The starting design is a 76-residue minibinder that lays two helices against strands and loops of its target, primosomal replication protein N from Betaproteobacteria.

Target sequence: MNRVVLNAVLVERAALRTTPAGVAVLEMQLQHRSETVEAGVPRTLDFSVDAMAIGEAARTLAAESLGAALRVTGFLAPRSQRSKRVVVHITQVERVPGESASGIR

Starting design: SKEELERLKKEDIAILKKILDYLDGYSDEELKRKWIRANRKDFRGLLDWLKKNLTPEEIKEYYKELKKLQKEIENN

The predicted pose of the binder on its target:
């Protein structure tokens, strides 16, 4: 099983591109901020992560405002076969009301 | 040019492989069906483009991948 569910803010986005066959591809950065408890101790999580989407999810995310609060579902995979850096491959996205960290467009 | 076409083919073959990797990882059939439905037009367009632009030798090389995506589109 390789599945990620993440609440995040869309903070940066490349231009939407299309493969020669017409499959949409979008690269972006997401920012996650939450409060949690680890081994009985409160902890604030605050990090950014590279993400990408293909197809309909890419078109949906290309239409979102920067600063939009989202819940993304996807899986982790390397940026390239030679890279150890992972990217979130988004398969499903939905908007989460009232969660905005940045409104930059 | 021949070099430009080879680059374009590599890009669409890479996307085909990425799509199949995701399909293999789905354990929830309803989520898989919804994902395929949302992308059916794009996936059919990909298959059509590859069949048009790949040589007979390349179609033979990627035959299993092409048929697998075609079957997933047809069955969902």
């Amino acid at each position: 099983m390789n599945r990620v569910v993440l609440n995040a803010v869309l903070v940066e986005r490349a231009a939407l591109r299309t493969t020669p066959a017409g499959v949409a591809v979008l690269e972006m950065q997401l920012q996650h901020r939450s409060e949690t408890v680890e081994a009985g101790v409160p902890r604030t999580l605050d990090f950014s992560v590279d993400a990408m989407a293909i197809g309909e999810a890419a078109r949906t995310l290309a239409a979102e405002s920067l600063g939009a609060a989202l819940r993304v579902t996807g899986f982790l995979a390397p940026r390239s076969q030679r890279s150890k850096r992972v990217v979130v491959h988004i398969t499903q996205v939905e908007r989460v009301p009232g969660e905005s960290a940045s409104g930059i467009r | 040019s021949k070099e430009e076409l080879e680059r374009l083919k590599k890009e669409d073959i890479a996307i085909l492989k990425k799509i199949l990797d995701y399909l293999d990882g789905y354990s929830d059939e309803e989520l898989k069906r919804k994902w395929i439905r949302a992308n059916r037009k794009d996936f059919r367009g990909l298959l059509d483009w590859l069949k048009k632009n790949l040589t007979p030798e390349e179609i033979k090389e990627y035959y299993k991948e092409l048929k697998k995506l075609q079957k997933e589109i047809e069955n969902n």

All structures and effects described here are computed predictions, plausible but unverified by experiment.

On the binder's first helix, L8, E11, D12 and I15 gather around the target's T19, P20, A21 and V23, with E11 also forming a salt bridge to target R17. Further along, binder K18 and Y22 lie against a strand surface made of the target's M52, F75, H89 and T91. On the second helix, W35 touches target T91, N39 hydrogen-bonds to the backbone of target E56, and D42 pairs with target R59. Binder L46 and W49 both rest on target A21.

Each design below carries one edit to the parent sequence, meaning the best binder sequence up to that point.

Does Y22F favour binding or disfavour it? It is predicted to favour it, and this design becomes the parent sequence. Tyrosine at this first-helix position touches the target's F75 and T91. Phenylalanine keeps both and also reaches M52, I54 and H89, which suggests that the ring settles better into this largely nonpolar patch without its hydroxyl. Elsewhere, binder I19 meets target I54 and binder Y26 gains a hydrogen bond to the backbone of target T91, while binder W35 loses touch with T91.

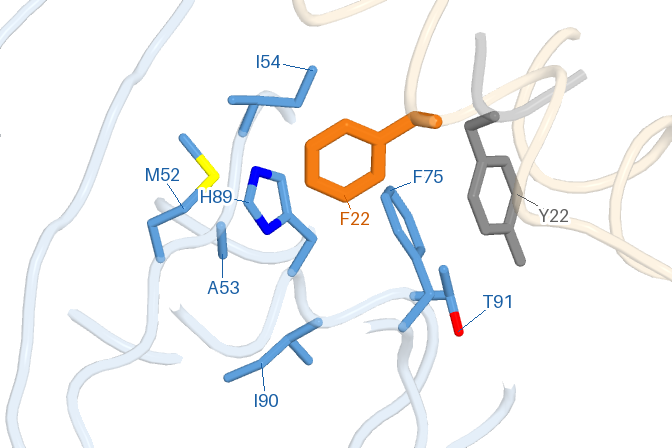
Y22F, with the old side chain in gray, the new one in orange, and target residues including M52, I54, F75, H89 and T91 in blue. Dashes in these pictures mark polar contacts in a single prediction; the text counts only contacts that most of the models share.

How does the A38R design compare with the parent sequence in affinity for the target? Its predicted affinity falls far short, so alanine stays. A38, on the second helix, only grazes target E56. Arginine might seem a natural partner for that glutamate, but the edited binder cannot be placed reliably on the target. There may be too little room for a long side chain, though there are no new contacts to confirm this.

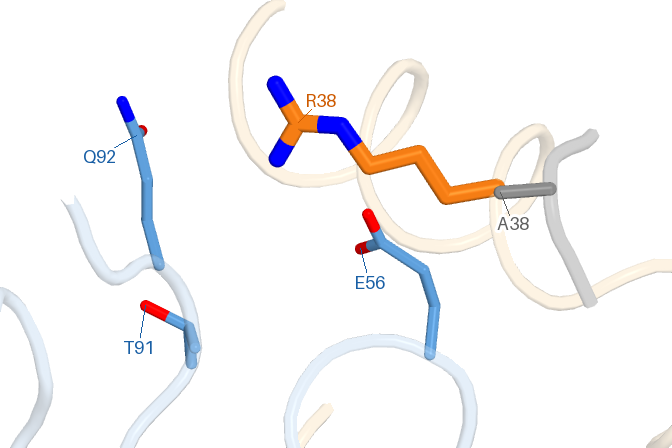
A38R with target residues E56, T91 and Q92.

What does N39H do to binding? It greatly impairs modelled binding and is dropped. N39, on the second helix, hydrogen-bonds to the backbone of target E56, whereas with histidine no dependable bound arrangement emerges. One possible reading is that a small amide fits beside this stretch of backbone more easily than a ring does.

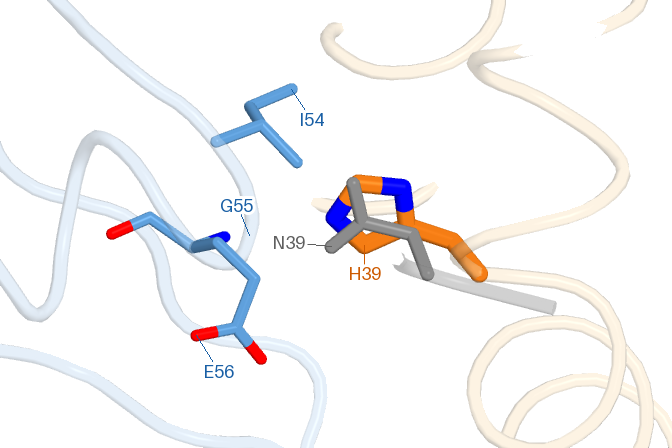
N39H beside the target's I54, G55 and E56.

Is binding favoured or disfavoured by L8M? It is favoured in the prediction, and M8 is carried forward. Both leucine and methionine lean on target P20 from the first helix. Nearby, binder E11 gains contact with target T19, and binder D12 loses contact with target P20. The flexible, unbranched methionine may fit the proline ring better, but these small shifts do not clearly explain the gain.

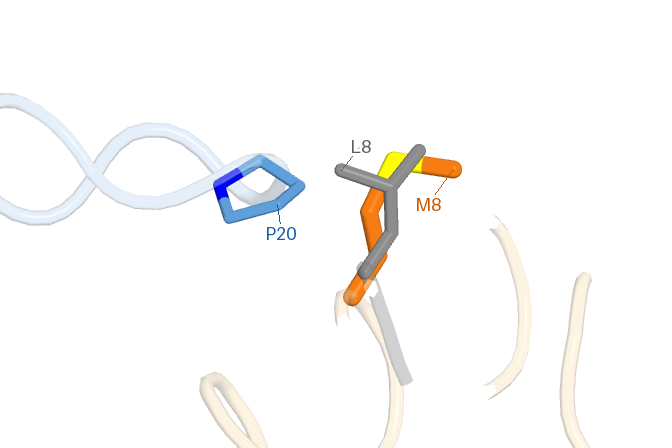
L8M next to target P20.

Where does the F22Y design stand against the parent sequence in affinity? It is expected to fall short, and F22 remains. The restored tyrosine still touches the target's I54, F75, H89 and T91, but no longer M52. This agrees with the earlier comparison of the two rings. A hydroxyl is costly to bury without a hydrogen-bond partner, and none appears here.

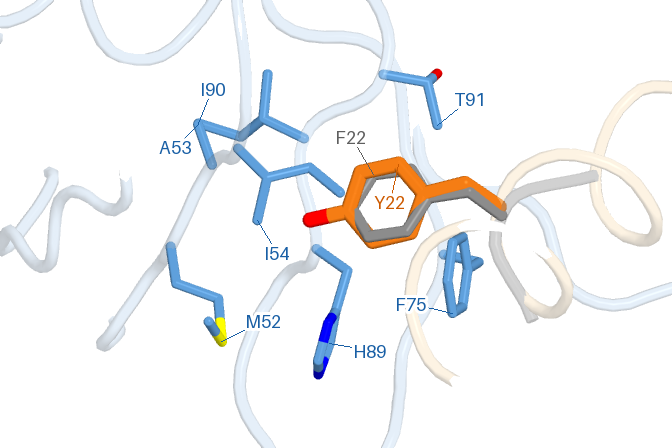
F22Y among target residues M52, I54, F75, H89 and T91.

What effect does K18E have on binding? It impairs predicted binding, so lysine is retained. In the parent sequence, this first-helix lysine lies along target H89 and hydrogen-bonds both to it and to the backbone of target P78. Glutamate keeps a bond to H89 and touches target M52, but loses the backbone bond. That loss probably matters: lysine can donate a hydrogen bond to a backbone carbonyl, and a charged glutamate cannot.

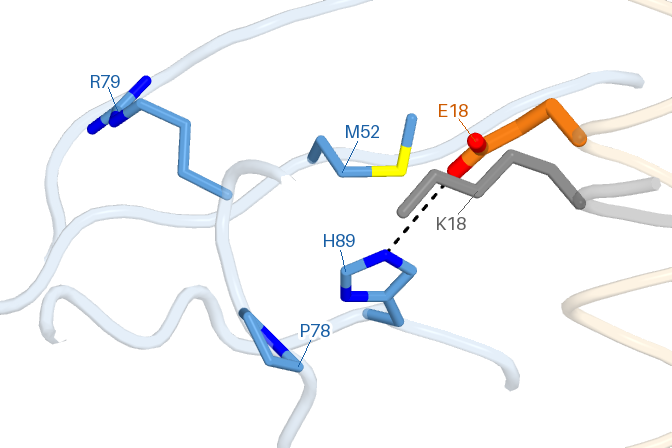
K18E with the target's M52, P78, R79 and H89.

Does D12L favour binding or work against it? It strongly disfavours computed binding and is not kept. From the first helix, D12 hydrogen-bonds to target T19 and to the backbone of target A21. Leucine can make neither bond and simply rests against T19. Binder E11 also loses its hold on target T19 and P20, and binder W49 parts from P20. New contacts, from binder S27 to target M1 and from binder D42 to target G22 and V23, apparently fail to compensate.

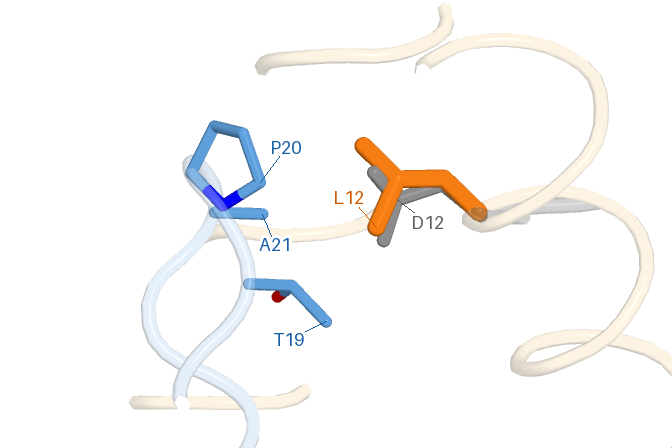
D12L beside target residues T19, P20 and A21.

How does the affinity of the I15R design compare with that of the parent sequence? It is predicted to be far lower, and isoleucine stays. I15 nestles against the target's T19, V23 and V25 from the first helix, while the arginine design has no trustworthy position on the target. A long, charged side chain is presumably a poor match for this compact, mostly hydrophobic site.

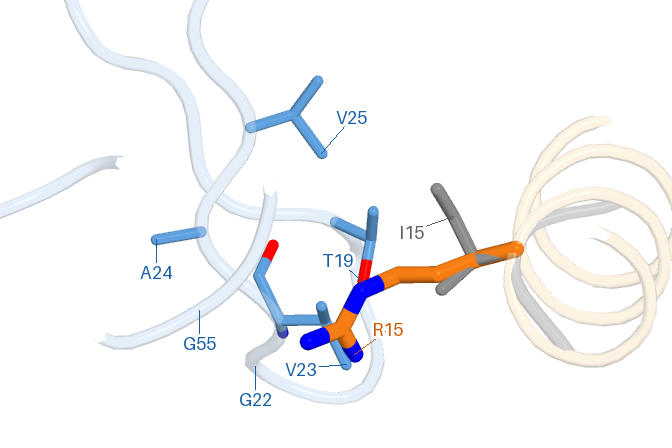
I15R laid onto the earlier design's pose, with target residues including T19, V23 and V25.

What happens to binding with I15L? Modelled binding is greatly impaired, so the parent sequence is unchanged. Leucine still touches the target's T19 and V23 but trades V25 for I54. Binder L46 loses contact with target V23, while binder D12 gains contact with target P20. Since leucine and isoleucine differ only in where they branch, the site seems to select for shape as well as hydrophobicity.

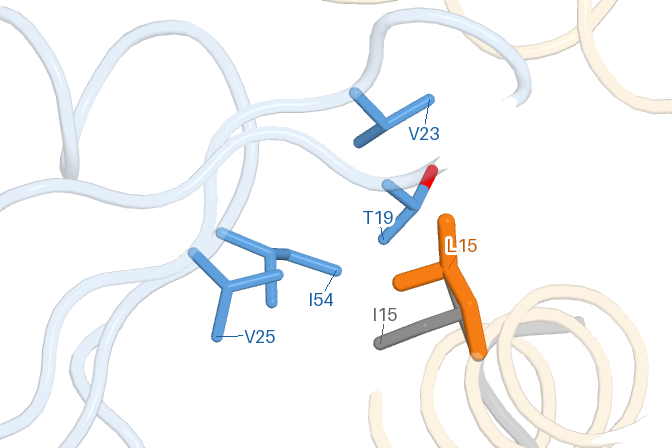
I15L among the target's T19, V23, V25 and I54.

Does D42W help binding or hinder it? It is predicted to hinder it severely, and aspartate is kept. D42, on the second helix, forms a salt bridge with target R59. With tryptophan, the way the binder sits becomes uncertain. The edit removes a charge and adds a bulky ring at once, and either change could be responsible.

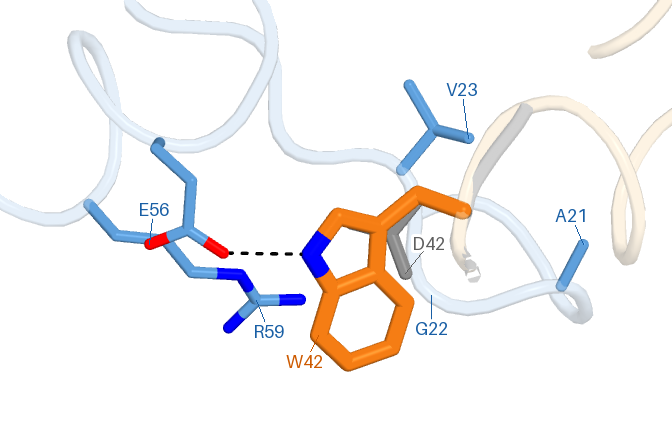
D42W with target residues A21, G22, V23, E56 and R59.

How does N39H compare in affinity with the parent sequence now that M8 is present? It again falls far short in the prediction, and N39 stays. This time histidine has a defined position, keeping the hydrogen bond to the backbone of target E56 and pressing against target G55 and E56. Binder F22 also gains contact with target I90. These contacts do not explain the drop, but they suggest that preserving the hydrogen bond is not enough.

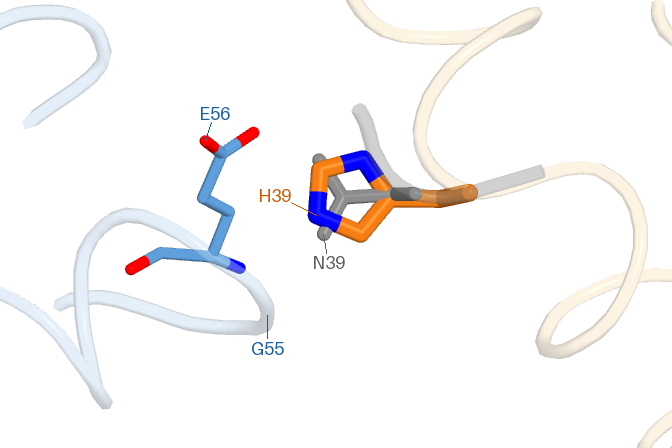
N39H next to the target's G55 and E56.

What does Y26F do to binding? It enhances predicted binding and joins the parent sequence. Y26, in the loop between the binder's first two helices, touches target T91 and hydrogen-bonds to its backbone. Phenylalanine keeps the ring contact and gives up the bond. The contacts alone do not account for the improvement, though the bond may have been too weak to repay the cost of taking the hydroxyl out of water.

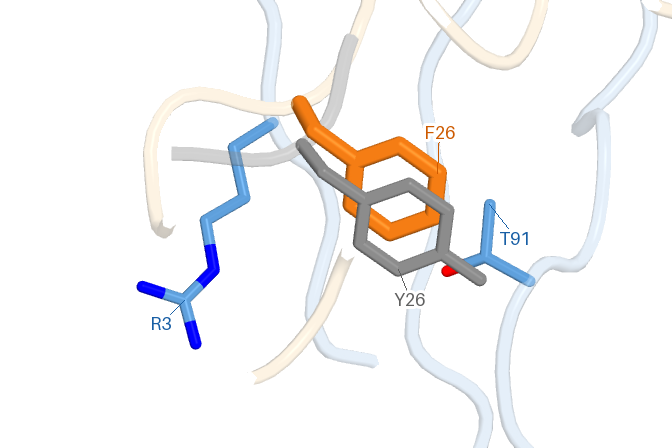
Y26F with target residues R3 and T91.

Does A38V favour binding or disfavour it? It is computed to disfavour it heavily, so A38 remains. Valine makes fuller contact with target E56 than alanine does. Over on the first helix, however, binder E11 loses its salt bridge to target R17 and its contacts with target T19 and P20. Taken with A38R, this suggests that extra bulk at position 38 disturbs how the whole binder sits.

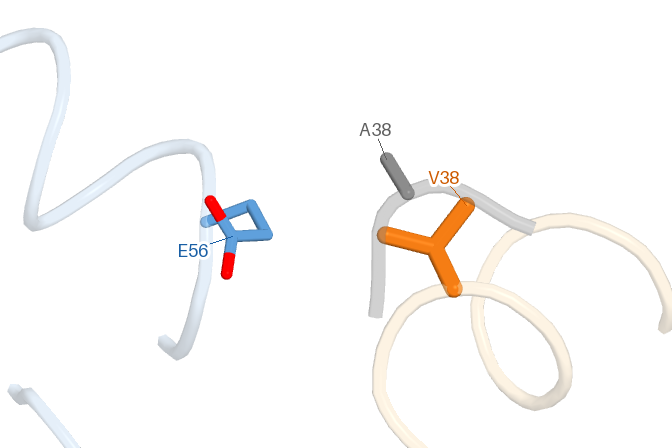
A38V beside target E56.

How does the E11V design measure up to the parent sequence in affinity? It is predicted to match it closely, and the edit is not adopted. Valine preserves this first-helix position's contacts with target T19 and P20 but cannot form the salt bridge to target R17. That bridge therefore seems to add little, which also makes its loss an unlikely sole explanation for the A38V result.

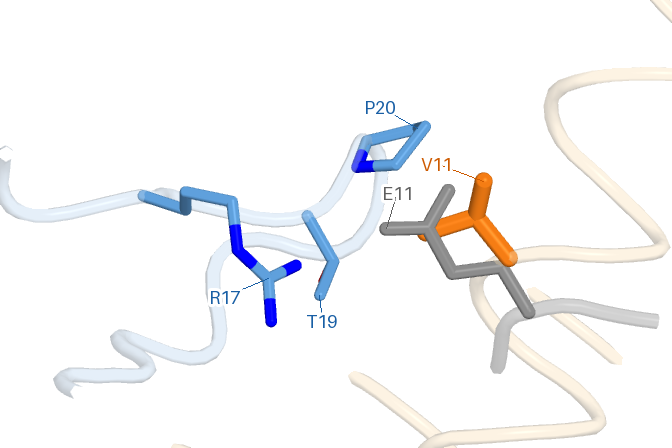
E11V with the target's R17, T19 and P20.

What is the effect of F22L on binding? It leaves modelled binding about the same, and phenylalanine stays. Leucine retains the target's F75 and H89 but no longer reaches M52, I54 or T91, and binder I15 loses touch with target V25. The thinner contacts do not explain the even result. Apparently a suitably shaped nonpolar side chain can stand in for the aromatic ring.

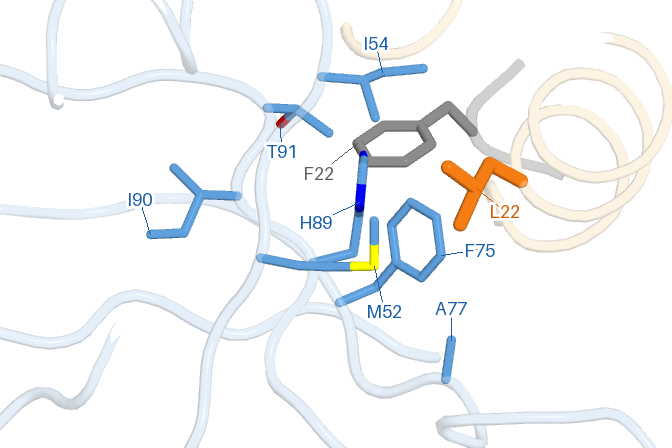
F22L among target residues including M52, I54, F75, H89 and T91.

Is F22Q favourable or unfavourable for binding? It is predicted to be very unfavourable and is discarded. Glutamine touches the target's F75 and T91 but gives up M52, I54 and H89. Binder I15 also parts from target V25, and binder W35 from target I54. Because the similarly sized leucine is tolerated, the likely problem is a polar amide placed on a largely hydrophobic surface.

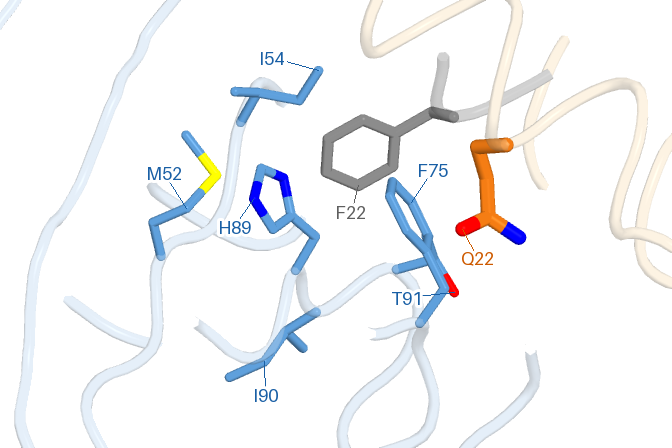
F22Q with the target's M52, I54, F75, H89, I90 and T91.

How does the D12M design compare with the parent sequence in affinity? It is expected to fall short, so D12 is retained. Methionine spreads over the target's T19, P20 and A21 but makes neither of aspartate's hydrogen bonds. Binder E11 loses contact with target T19 and P20, and binder L46 with target V23. The setback is milder than that of D12L, yet both suggest that nonpolar contact cannot replace the polar bonds here.

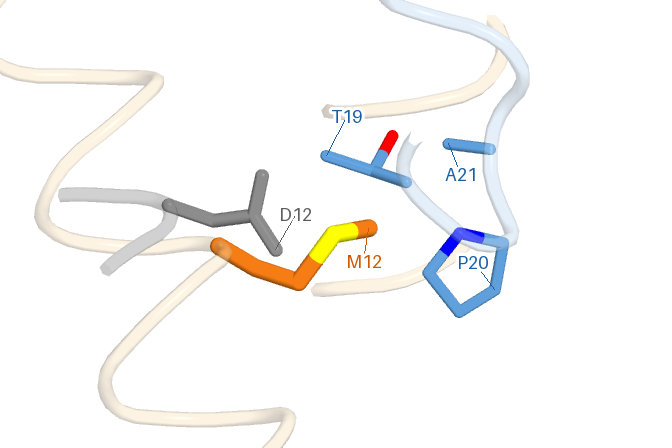
D12M next to target residues T19, P20 and A21.

What does F22I do to binding? It impairs computed binding, and F22 is kept. Of the target residues that phenylalanine touches, isoleucine reaches only F75, whereas leucine also reaches H89. Branching close to the backbone may keep isoleucine from extending across the patch. The preference between the two isomers is thus the reverse of that at binder position 15.

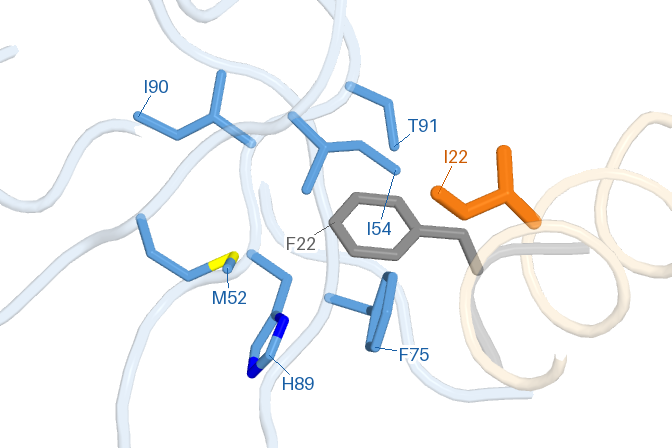
F22I among the target's M52, I54, F75, H89, I90 and T91.

Does L31E favour binding or disfavour it? It is predicted to favour it, and the edit is carried forward. Leucine, near the beginning of the second helix, only brushes the target's R3 and Q92. Glutamate forms a salt bridge with R3, and no contacts change elsewhere. The gain most likely comes from replacing a little-used hydrophobic side chain with a charge that complements its neighbour.

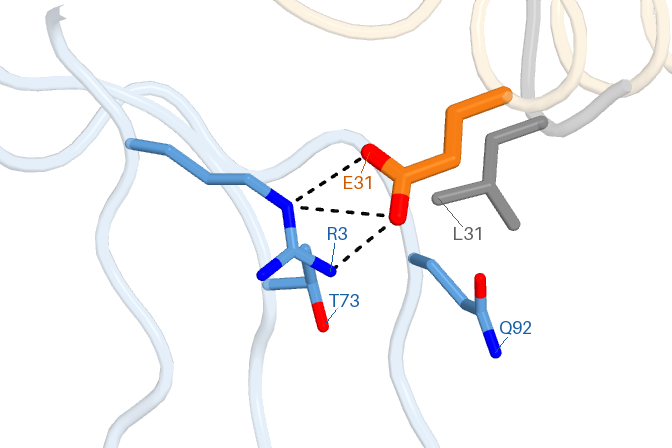
L31E with target residues R3, T73 and Q92.

The best design overall combines L8M, Y22F, Y26F and L31E. Its predicted binding is far better than that of the starting design, and its interface is modelled with confidence.

Final design: SKEELERMKKEDIAILKKILDFLDGFSDEEEKRKWIRANRKDFRGLLDWLKKNLTPEEIKEYYKELKKLQKEIENN

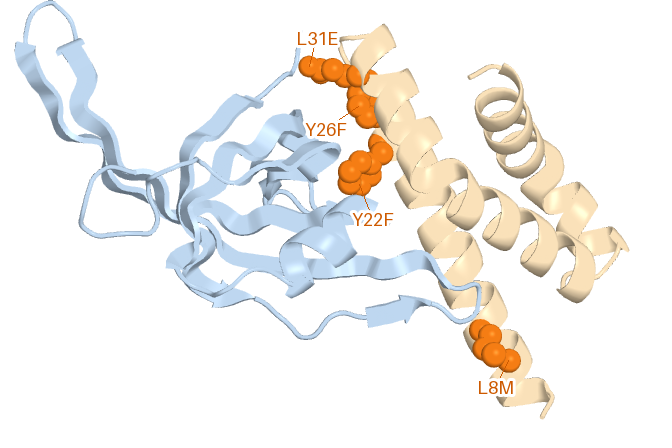
The whole final complex, with the target in pale blue, the binder in pale orange and the side chains that differ from the start as orange spheres.

Against this target, the predictions favour a binder that grips two areas. Around the target's T19 to V25, they favour aspartate at binder position 12 for its hydrogen bonds, isoleucine at 15 for its fit, and methionine over leucine at 8. Position 11 accepts either glutamate or valine. Binder L46 and W49 also cover this area, although no edit tests them.

On the strand surface around the target's M52, I54, F75, H89 and T91, the predictions favour a nonpolar side chain at binder position 22, with phenylalanine and leucine about equal. They also prefer phenylalanine to tyrosine at 26, and lysine to glutamate at 18, where the final design hydrogen-bonds to target H89 and the backbone of target R79. Binder I19 and W35 add untested contacts with target I54. Around these two areas, the favoured polar residues are binder E31 facing target R3, binder D42 facing target R59, and binder N39 at the backbone of target E56.

In the binder, the predictions argue against enlarging A38, making position 12 hydrophobic, putting arginine or even leucine at 15, or reversing the charge at 18. They likewise disfavour tyrosine, glutamine or isoleucine at 22, histidine at 39 and tryptophan at 42.